Q: What surface does the binder cover? The target is a ribosomal subunit interface protein from an unclassified Oleiphilus, and the binder is a nanobody, numbered sequentially along its chain.

Target: MLYLNVNEKVLAYWERTIDLYYNIHLGSLVDDIESVNLFIDKQTSVQDTVYRCELDVIPANGQKISIALELENCGAAIEQIFAKARRSMLRRIRGINEPKTVAQTG

Starting binder: QVKLEESGGGLVQAGGSLRLSCAASGRTRLIYEMGWFRQTPGKERELVAAINPGNGDTHYADSVKGRFTISRDNAKSTVYLQMNSLKPEDTAVYYCAARTNRGSFAYWGPGTQVTVSS

Here is the predicted structure of the unmutated complex.
Amino acid sequence: MLYLNVNEKVLAYWERTIDLYYNIHLGSLVDDIESVNLFIDKQTSVQDTVYRCELDVIPANGQKISIALELENCGAAIEQIFAKARRSMLRRIRGINEPKTVAQTG
Amino acid sequence: QVKLEESGGGLVQAGGSLRLSCAASGRTRLIYEMGWFRQTPGKERELVAAINPGNGDTHYADSVKGRFTISRDNAKSTVYLQMNSLKPEDTAVYYCAARTNRGSFAYWGPGTQVTVSS
């Protein structure tokens, strides 16, 4: 299940895009995920506006995955954070299914 | 955009039990945390117990640890407070509350009276 803790104005504009990228990147992994929690905070300074995005993925099995990034483009931040989540989940699933004797591969 | 409705309050003798329910409706996927506060006349509301619906983490006020249990039924968007070994000092109006971010609780139910007689 996807939980959203996002500023109301950001949510009103981006909710459909959030759902789109959630489904694109994590839709095929739904049986491996208990919950996903998305936080978006719009941070405005004198010179710049940035979006701080945090994503917590609770796998059905294993420890929480936490990802954070900041970008000036909110749409790009949403897409990139779900894409990172997908890659992290695939590494987790691969690690469970394939025993490893070497910690790193290039 | 979250609405909360409590049930289960009433009168009970000391040592008894009650179960409170709080049904959430509306944009429930926006809930970060739900819980129970209580208030006695002349005092401020105090947190009793809270649960994070996403991961199931709970926390309790020291005064109720071991006696009260908070739980959630995700399918019904409902939170329960099982209150065992009730004492007269547990007498209060109990409020269901929710927050949609890590800030303060912004959504409140109307409250339900719990009265524990000696």

A: It covers the target's N-terminal strand, neighboring strands and an acidic stretch of helix, using all three binding loops, CDR1, CDR2 and CDR3. The structures and outcomes here are computed predictions of the interface, not measurements. Each design is built on the best so far, the reference, and compared with it.

Q: The first design changes tyrosine 32 to lysine, proline 53 to leucine and arginine 102 to leucine. On the target, Tyr32 rests against Asn5 and Pro53 against Tyr3, while Arg102 lies on Phe39 and forms a salt bridge with Glu54.

A: It ranks far worse, with no reliable placement on the target. All three loops change together, so the cause cannot be singled out.

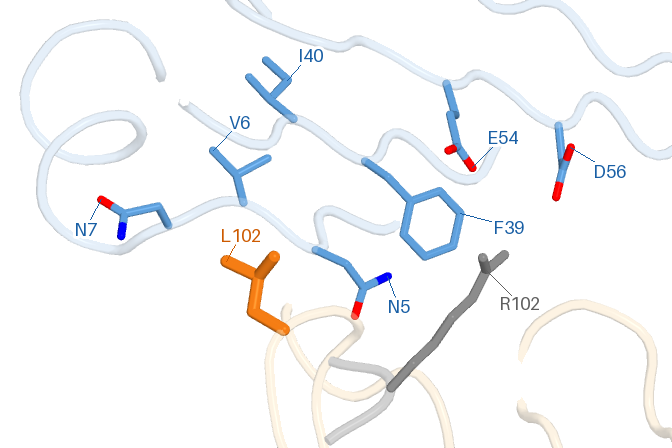
Arginine 102 to leucine, overlaid on the reference pose near target Phe39 and Glu54, with the old side chain gray, the new one orange and target residues blue. Dashes in these pictures mark polar contacts in a single prediction; only those that persist from model to model count as bonds in the text.

Q: What about leucine 30 to glycine? This CDR1 leucine sits against the target's Leu4 and Leu11.

A: Predicted affinity is much lower, and the binding position becomes uncertain. Glycine probably leaves that hydrophobic patch uncovered and loosens the loop.

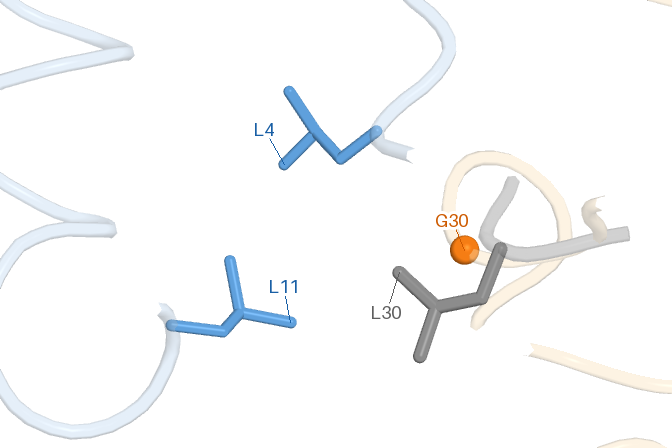
Leucine 30 to glycine, beside target Leu4 and Leu11.

Q: And leucine 30 to glycine together with asparagine 55 to serine? Asn55, in CDR2, has no consistent target contact.

A: This also ranks far worse, without a dependable pose. The glycine does that much alone, so little can be learned about the serine.

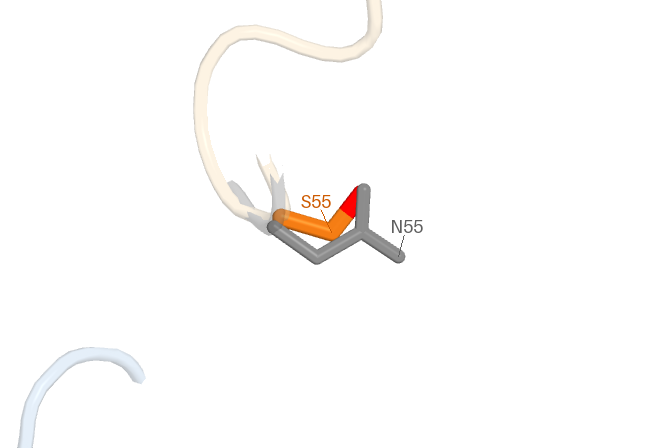
Asparagine 55 to serine, overlaid on the reference pose, with no target residue close enough to show.

Q: Does leucine 30 to asparagine suit the spot by the target's Leu4 and Leu11?

A: The design ranks far worse and finds no clear pose. Asparagine is close to leucine in size but polar, which suggests that this reference needs hydrophobic character here as well as bulk.

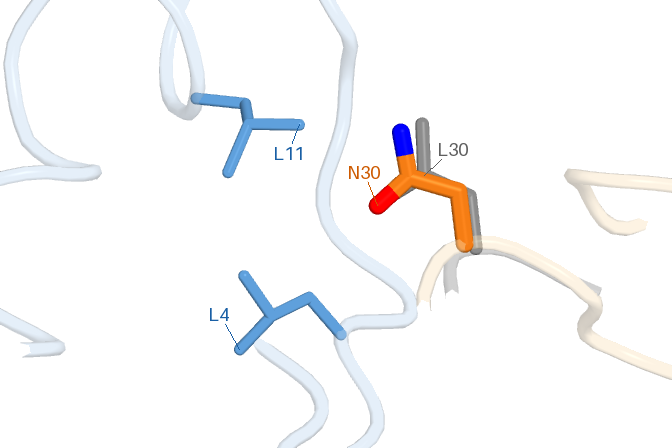
Leucine 30 to asparagine, beside target Leu4 and Leu11.

Q: Next are threonine 28 to serine, arginine 29 to serine and tyrosine 32 to leucine. Thr28 grazes the target's Tyr3, and Tyr32 meets its Asn5. Arg29 lies against target Leu4, hydrogen bonds to it backbone to backbone, and forms salt bridges with Glu15 and Asp19.

A: It ranks worse, and its pose is uncertain. Serine cannot replace those salt bridges, a plausible cost, though the other edits may contribute.

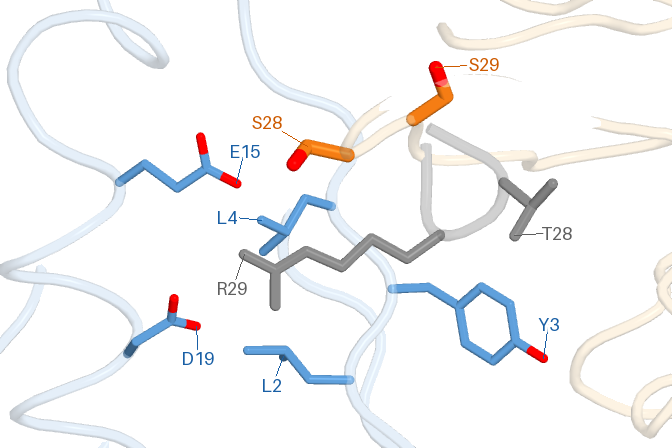
Arginine 29 to serine and threonine 28 to serine, overlaid on the reference pose near target Tyr3, Leu4, Glu15 and Asp19.

Q: What follows from tyrosine 32 to glycine, glycine 54 to proline and threonine 100 to arginine? Tyr32 contacts the target's Asn5, Thr100 just brushes it, and Gly54's backbone hydrogen bonds to target Ser35.

A: Predicted affinity is far lower, with no trustworthy pose. Proline restricts the backbone and lacks an amide hydrogen, so it could disturb the Ser35 bond, but its effect is not isolated.

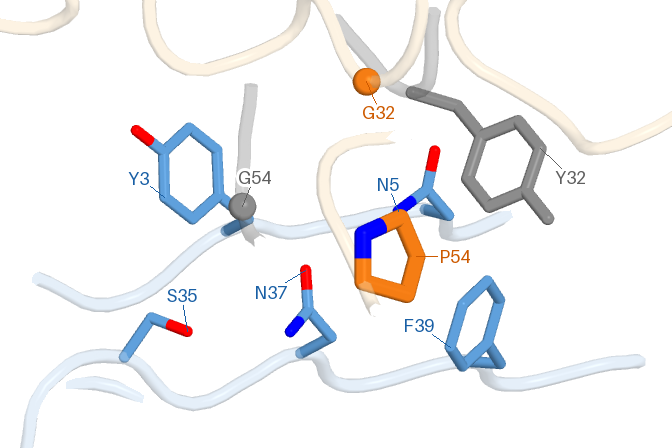
Glycine 54 to proline and tyrosine 32 to glycine, overlaid on the reference pose near target Asn5, Ser35 and Asn37.

Q: Consider arginine 27 to tyrosine, leucine 30 to phenylalanine and tyrosine 32 to phenylalanine. Arg27 forms a salt bridge with the target's Glu15, while the other two touch its Leu4, Leu11 and Asn5.

A: The combination ranks far worse and has no settled placement. Lost charge, crowding at position 30 or the missing hydroxyl at 32 could each be responsible.

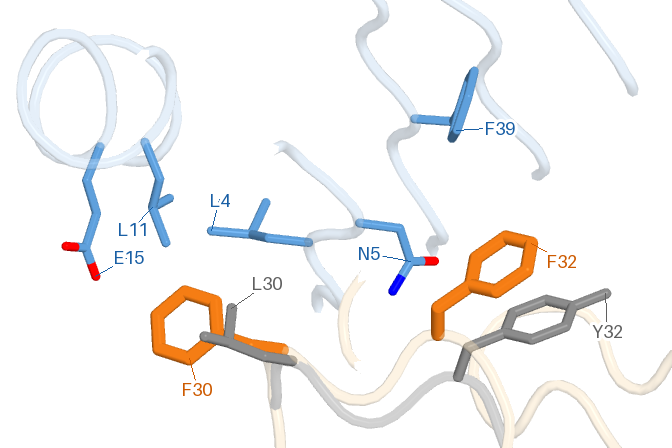
Leucine 30 to phenylalanine and tyrosine 32 to phenylalanine, near target Leu4, Asn5, Leu11 and Phe39.

Q: How about asparagine 55 to phenylalanine with glycine 56 to arginine? Neither CDR2 residue has a steady hold on the target.

A: This ranks better and becomes the reference. Phe55 nestles against the target's Asn37, Phe39, Asp56, Ile58 and Lys64, and Arg56 forms a salt bridge with its Glu34. The ring appears to cover a partly hydrophobic surface while the arginine reaches a nearby acid, though their shares of the gain are unknown.

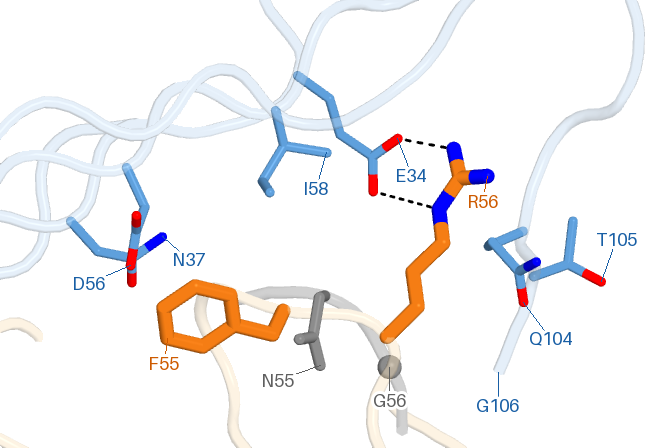
Asparagine 55 to phenylalanine and glycine 56 to arginine, near target Glu34, Asn37, Asp56 and Ile58.

Q: Now take arginine 29 to leucine and threonine 100 to serine. Arg29 still engages the target's Leu4, Glu15 and Asp19, and Thr100 only skims its Asn5.

A: Predicted affinity is much lower, and no convincing pose emerges. Leucine cannot pair with the helix's acids, which seems a likelier cause than trimming the threonine.

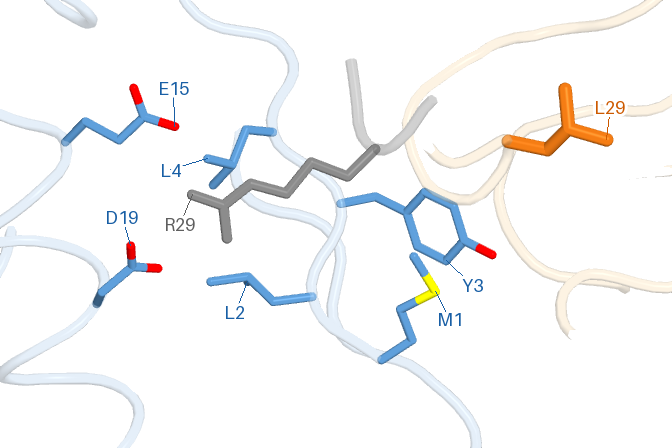
Arginine 29 to leucine, overlaid on the reference pose near target Leu4, Glu15 and Asp19.

Q: What of arginine 27 to serine, proline 53 to phenylalanine and phenylalanine 55 to isoleucine? These residues meet the target's Glu15, its Tyr3 and the surface around its Phe39 and Ile58, respectively.

A: The design ranks far worse, with its placement in doubt. It gives up a salt bridge, a rigid proline and a broad ring at once, and any of them might matter.

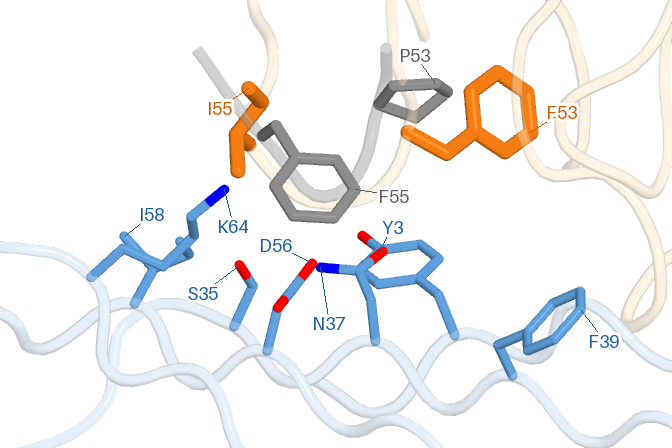
Phenylalanine 55 to isoleucine and proline 53 to phenylalanine, near target Tyr3, Phe39 and Ile58.

Q: And tyrosine 32 to threonine with proline 53 to tryptophan? In this reference Tyr32 leans on the target's Phe39, and Pro53 on its Tyr3.

A: Far worse is how it ranks, with no secure pose. Threonine may be too short to reach Phe39, or tryptophan too large for proline's place.

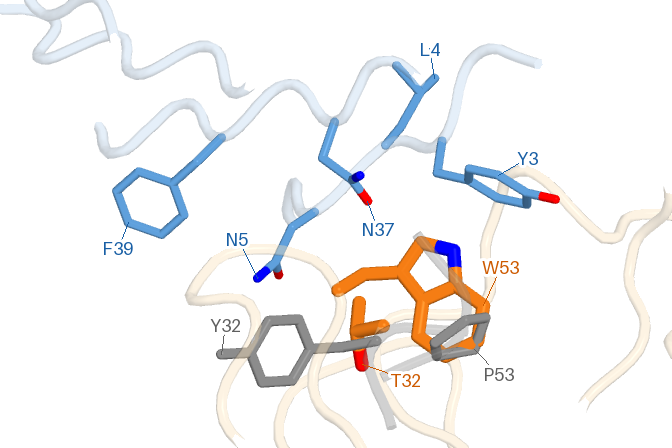
Tyrosine 32 to threonine and proline 53 to tryptophan, near target Tyr3, Asn5 and Phe39.

Q: Another design has tyrosine 32 to histidine and arginine 56 to tyrosine. The old residues touch the target's Phe39 and pair with its Glu34, respectively.

A: Its predicted affinity is far lower and its pose unresolved. Tyrosine cannot keep the salt bridge, and histidine offers a smaller, more polar ring. Either could explain the drop.

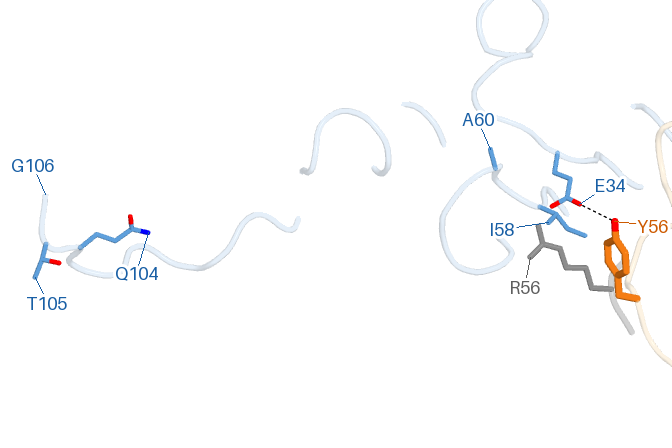
Arginine 56 to tyrosine, near target Glu34 and Ile58.

Q: What about leucine 30 to phenylalanine, arginine 56 to serine and asparagine 101 to glycine? Leu30 covers the target's Leu4 and Leu11, Arg56 pairs with its Glu34, and Asn101 has no lasting contact.

A: It ranks far worse and cannot be placed with confidence. Losing the Glu34 pairing may count, as may a bulkier position 30 or a looser CDR3.

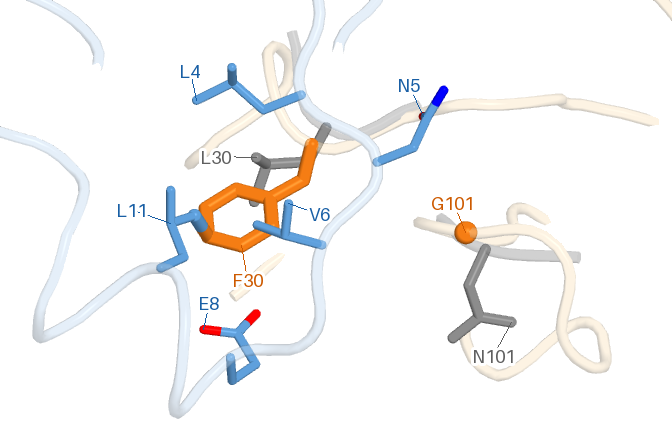
Leucine 30 to phenylalanine and asparagine 101 to glycine, near target Leu4, Asn5 and Leu11.

Q: Suppose the only edit is arginine 29 to methionine, at the position touching the target's Leu4, Glu15 and Asp19.

A: Predicted affinity is much lower, with no reliable pose. Methionine is long and flexible and could make the same backbone bond, but it is uncharged. That points to the salt bridges as the key loss, consistent with the serine and leucine designs.

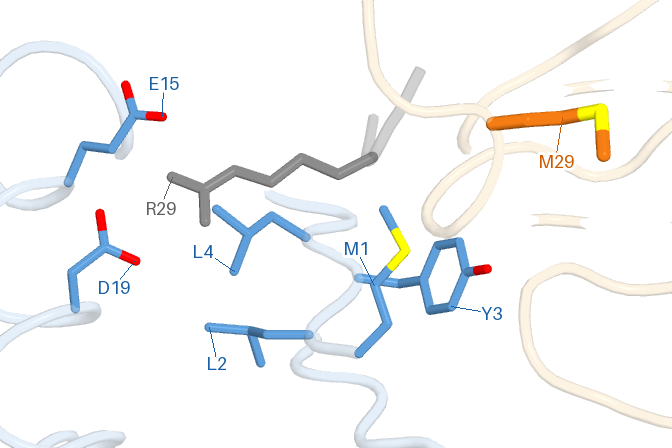
Arginine 29 to methionine, overlaid on the reference pose near target Leu4, Glu15 and Asp19.

Q: And arginine 102 to tyrosine alone? This CDR3 arginine lies on the target's Phe39 and pairs with its Glu54.

A: The design ranks better and takes over as the reference. Tyr102 lies along the target's Asn5, Val6 and Asn7 and hydrogen bonds to the backbone of Asn5. Elsewhere, the binder's Asn101 settles against Asn5, while its Leu30 slips from close contact with Leu4 and Leu11. A ring that both packs and hydrogen bonds seems to outweigh the lost salt bridge.

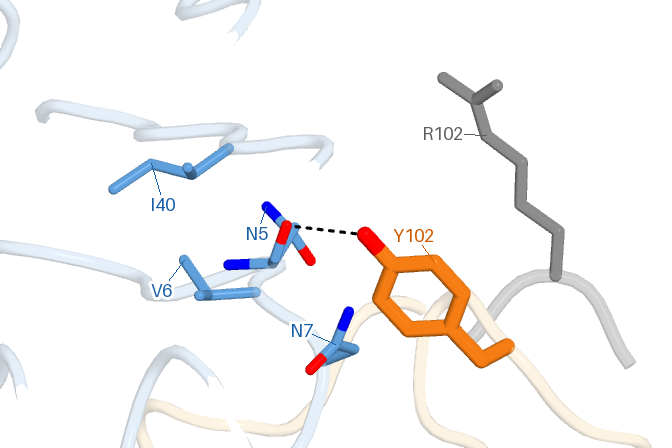
Arginine 102 to tyrosine, with the old binder overlaid on the new pose, near target Asn5, Val6, Asn7 and Ile40.

Q: Next come arginine 27 to lysine, leucine 30 to tyrosine and glycine 54 to alanine. Arg27 pairs with the target's Glu15, Leu30 now only grazes its Leu4 and Leu11, and Gly54's backbone bonds to its Ser35 and Asn37.

A: This ranks far worse, and the pose is uncertain. Lysine keeps the charge, but its shape differs from arginine's, and the larger residues at 30 and 54 may not fit. The edits cannot be separated.

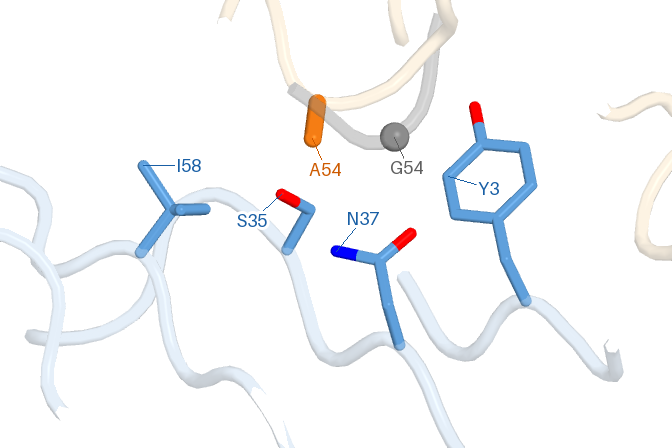
Glycine 54 to alanine, overlaid on the reference pose near target Ser35 and Asn37.

Q: What about phenylalanine 55 to tyrosine, glycine 103 to serine and phenylalanine 105 to tyrosine? Phe55 sits against the target's Asn37, Phe39, Asp56, Ile58 and Lys64, while the two CDR3 residues have no steady contact.

A: Predicted affinity is higher, making this the reference. Tyr55 keeps the ring's contacts and adds a hydrogen bond to target Asp56. That is a plausible source of the gain, although Ser103 and Tyr105, still without consistent contacts, could help by shaping their loop.

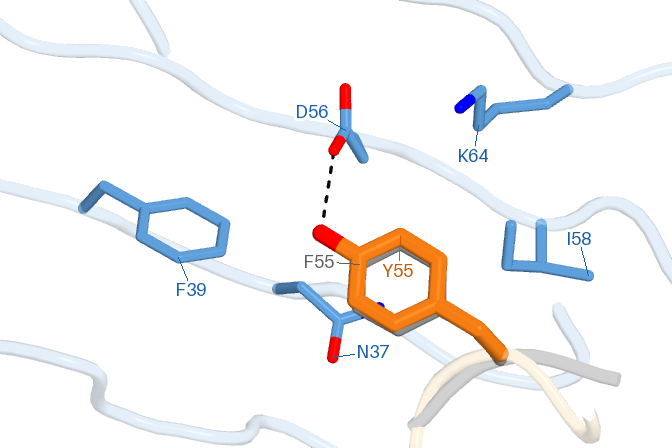
Phenylalanine 55 to tyrosine, among target Asn37, Phe39, Asp56, Ile58 and Lys64.

Q: Which design is best overall?

A: That last one, which ranks far better than the start and has a confidently predicted interface. It carries Tyr55, Arg56, Tyr102, Ser103 and Tyr105.

Final binder: QVKLEESGGGLVQAGGSLRLSCAASGRTRLIYEMGWFRQTPGKERELVAAINPGYRDTHYADSVKGRFTISRDNAKSTVYLQMNSLKPEDTAVYYCAARTNYSSYAYWGPGTQVTVSS

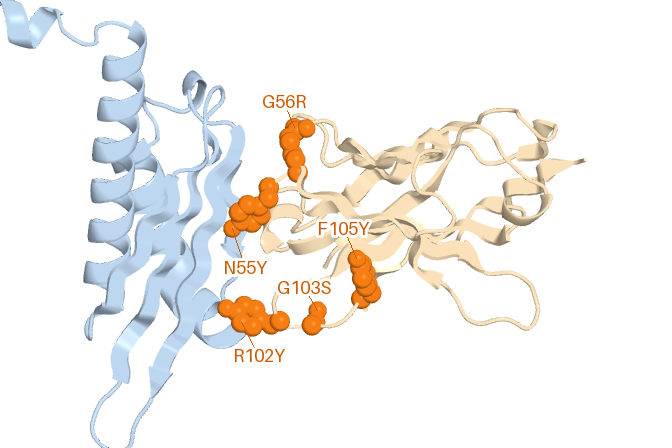
The final complex, with the target pale blue, the binder pale orange and side chains that differ from the start as orange spheres.

Q: What does this target want from a binder?

A: The predictions favor positive charge facing its acids: most clearly Arg29 at target Glu15 and Asp19, with Arg27 at Glu15 and Arg56 at Glu34. They also favor rings that can hydrogen bond. Tyr55 covers the surface around target Phe39 and Ile58 and bonds to Asp56, while Tyr102 follows target Asn5 to Asn7 and, in the final design, bonds to the backbones of Asn5 and Ile40.

They argue against an uncharged residue at binder position 29, and against glycine or asparagine at 30, at least while Leu30 sits snugly on the target's leucines. Keeping the binder's Tyr32 against target Phe39, Pro53 against Tyr3 and Gly54 beside Ser35 and Asn37 also looks prudent, though those positions change only alongside other edits.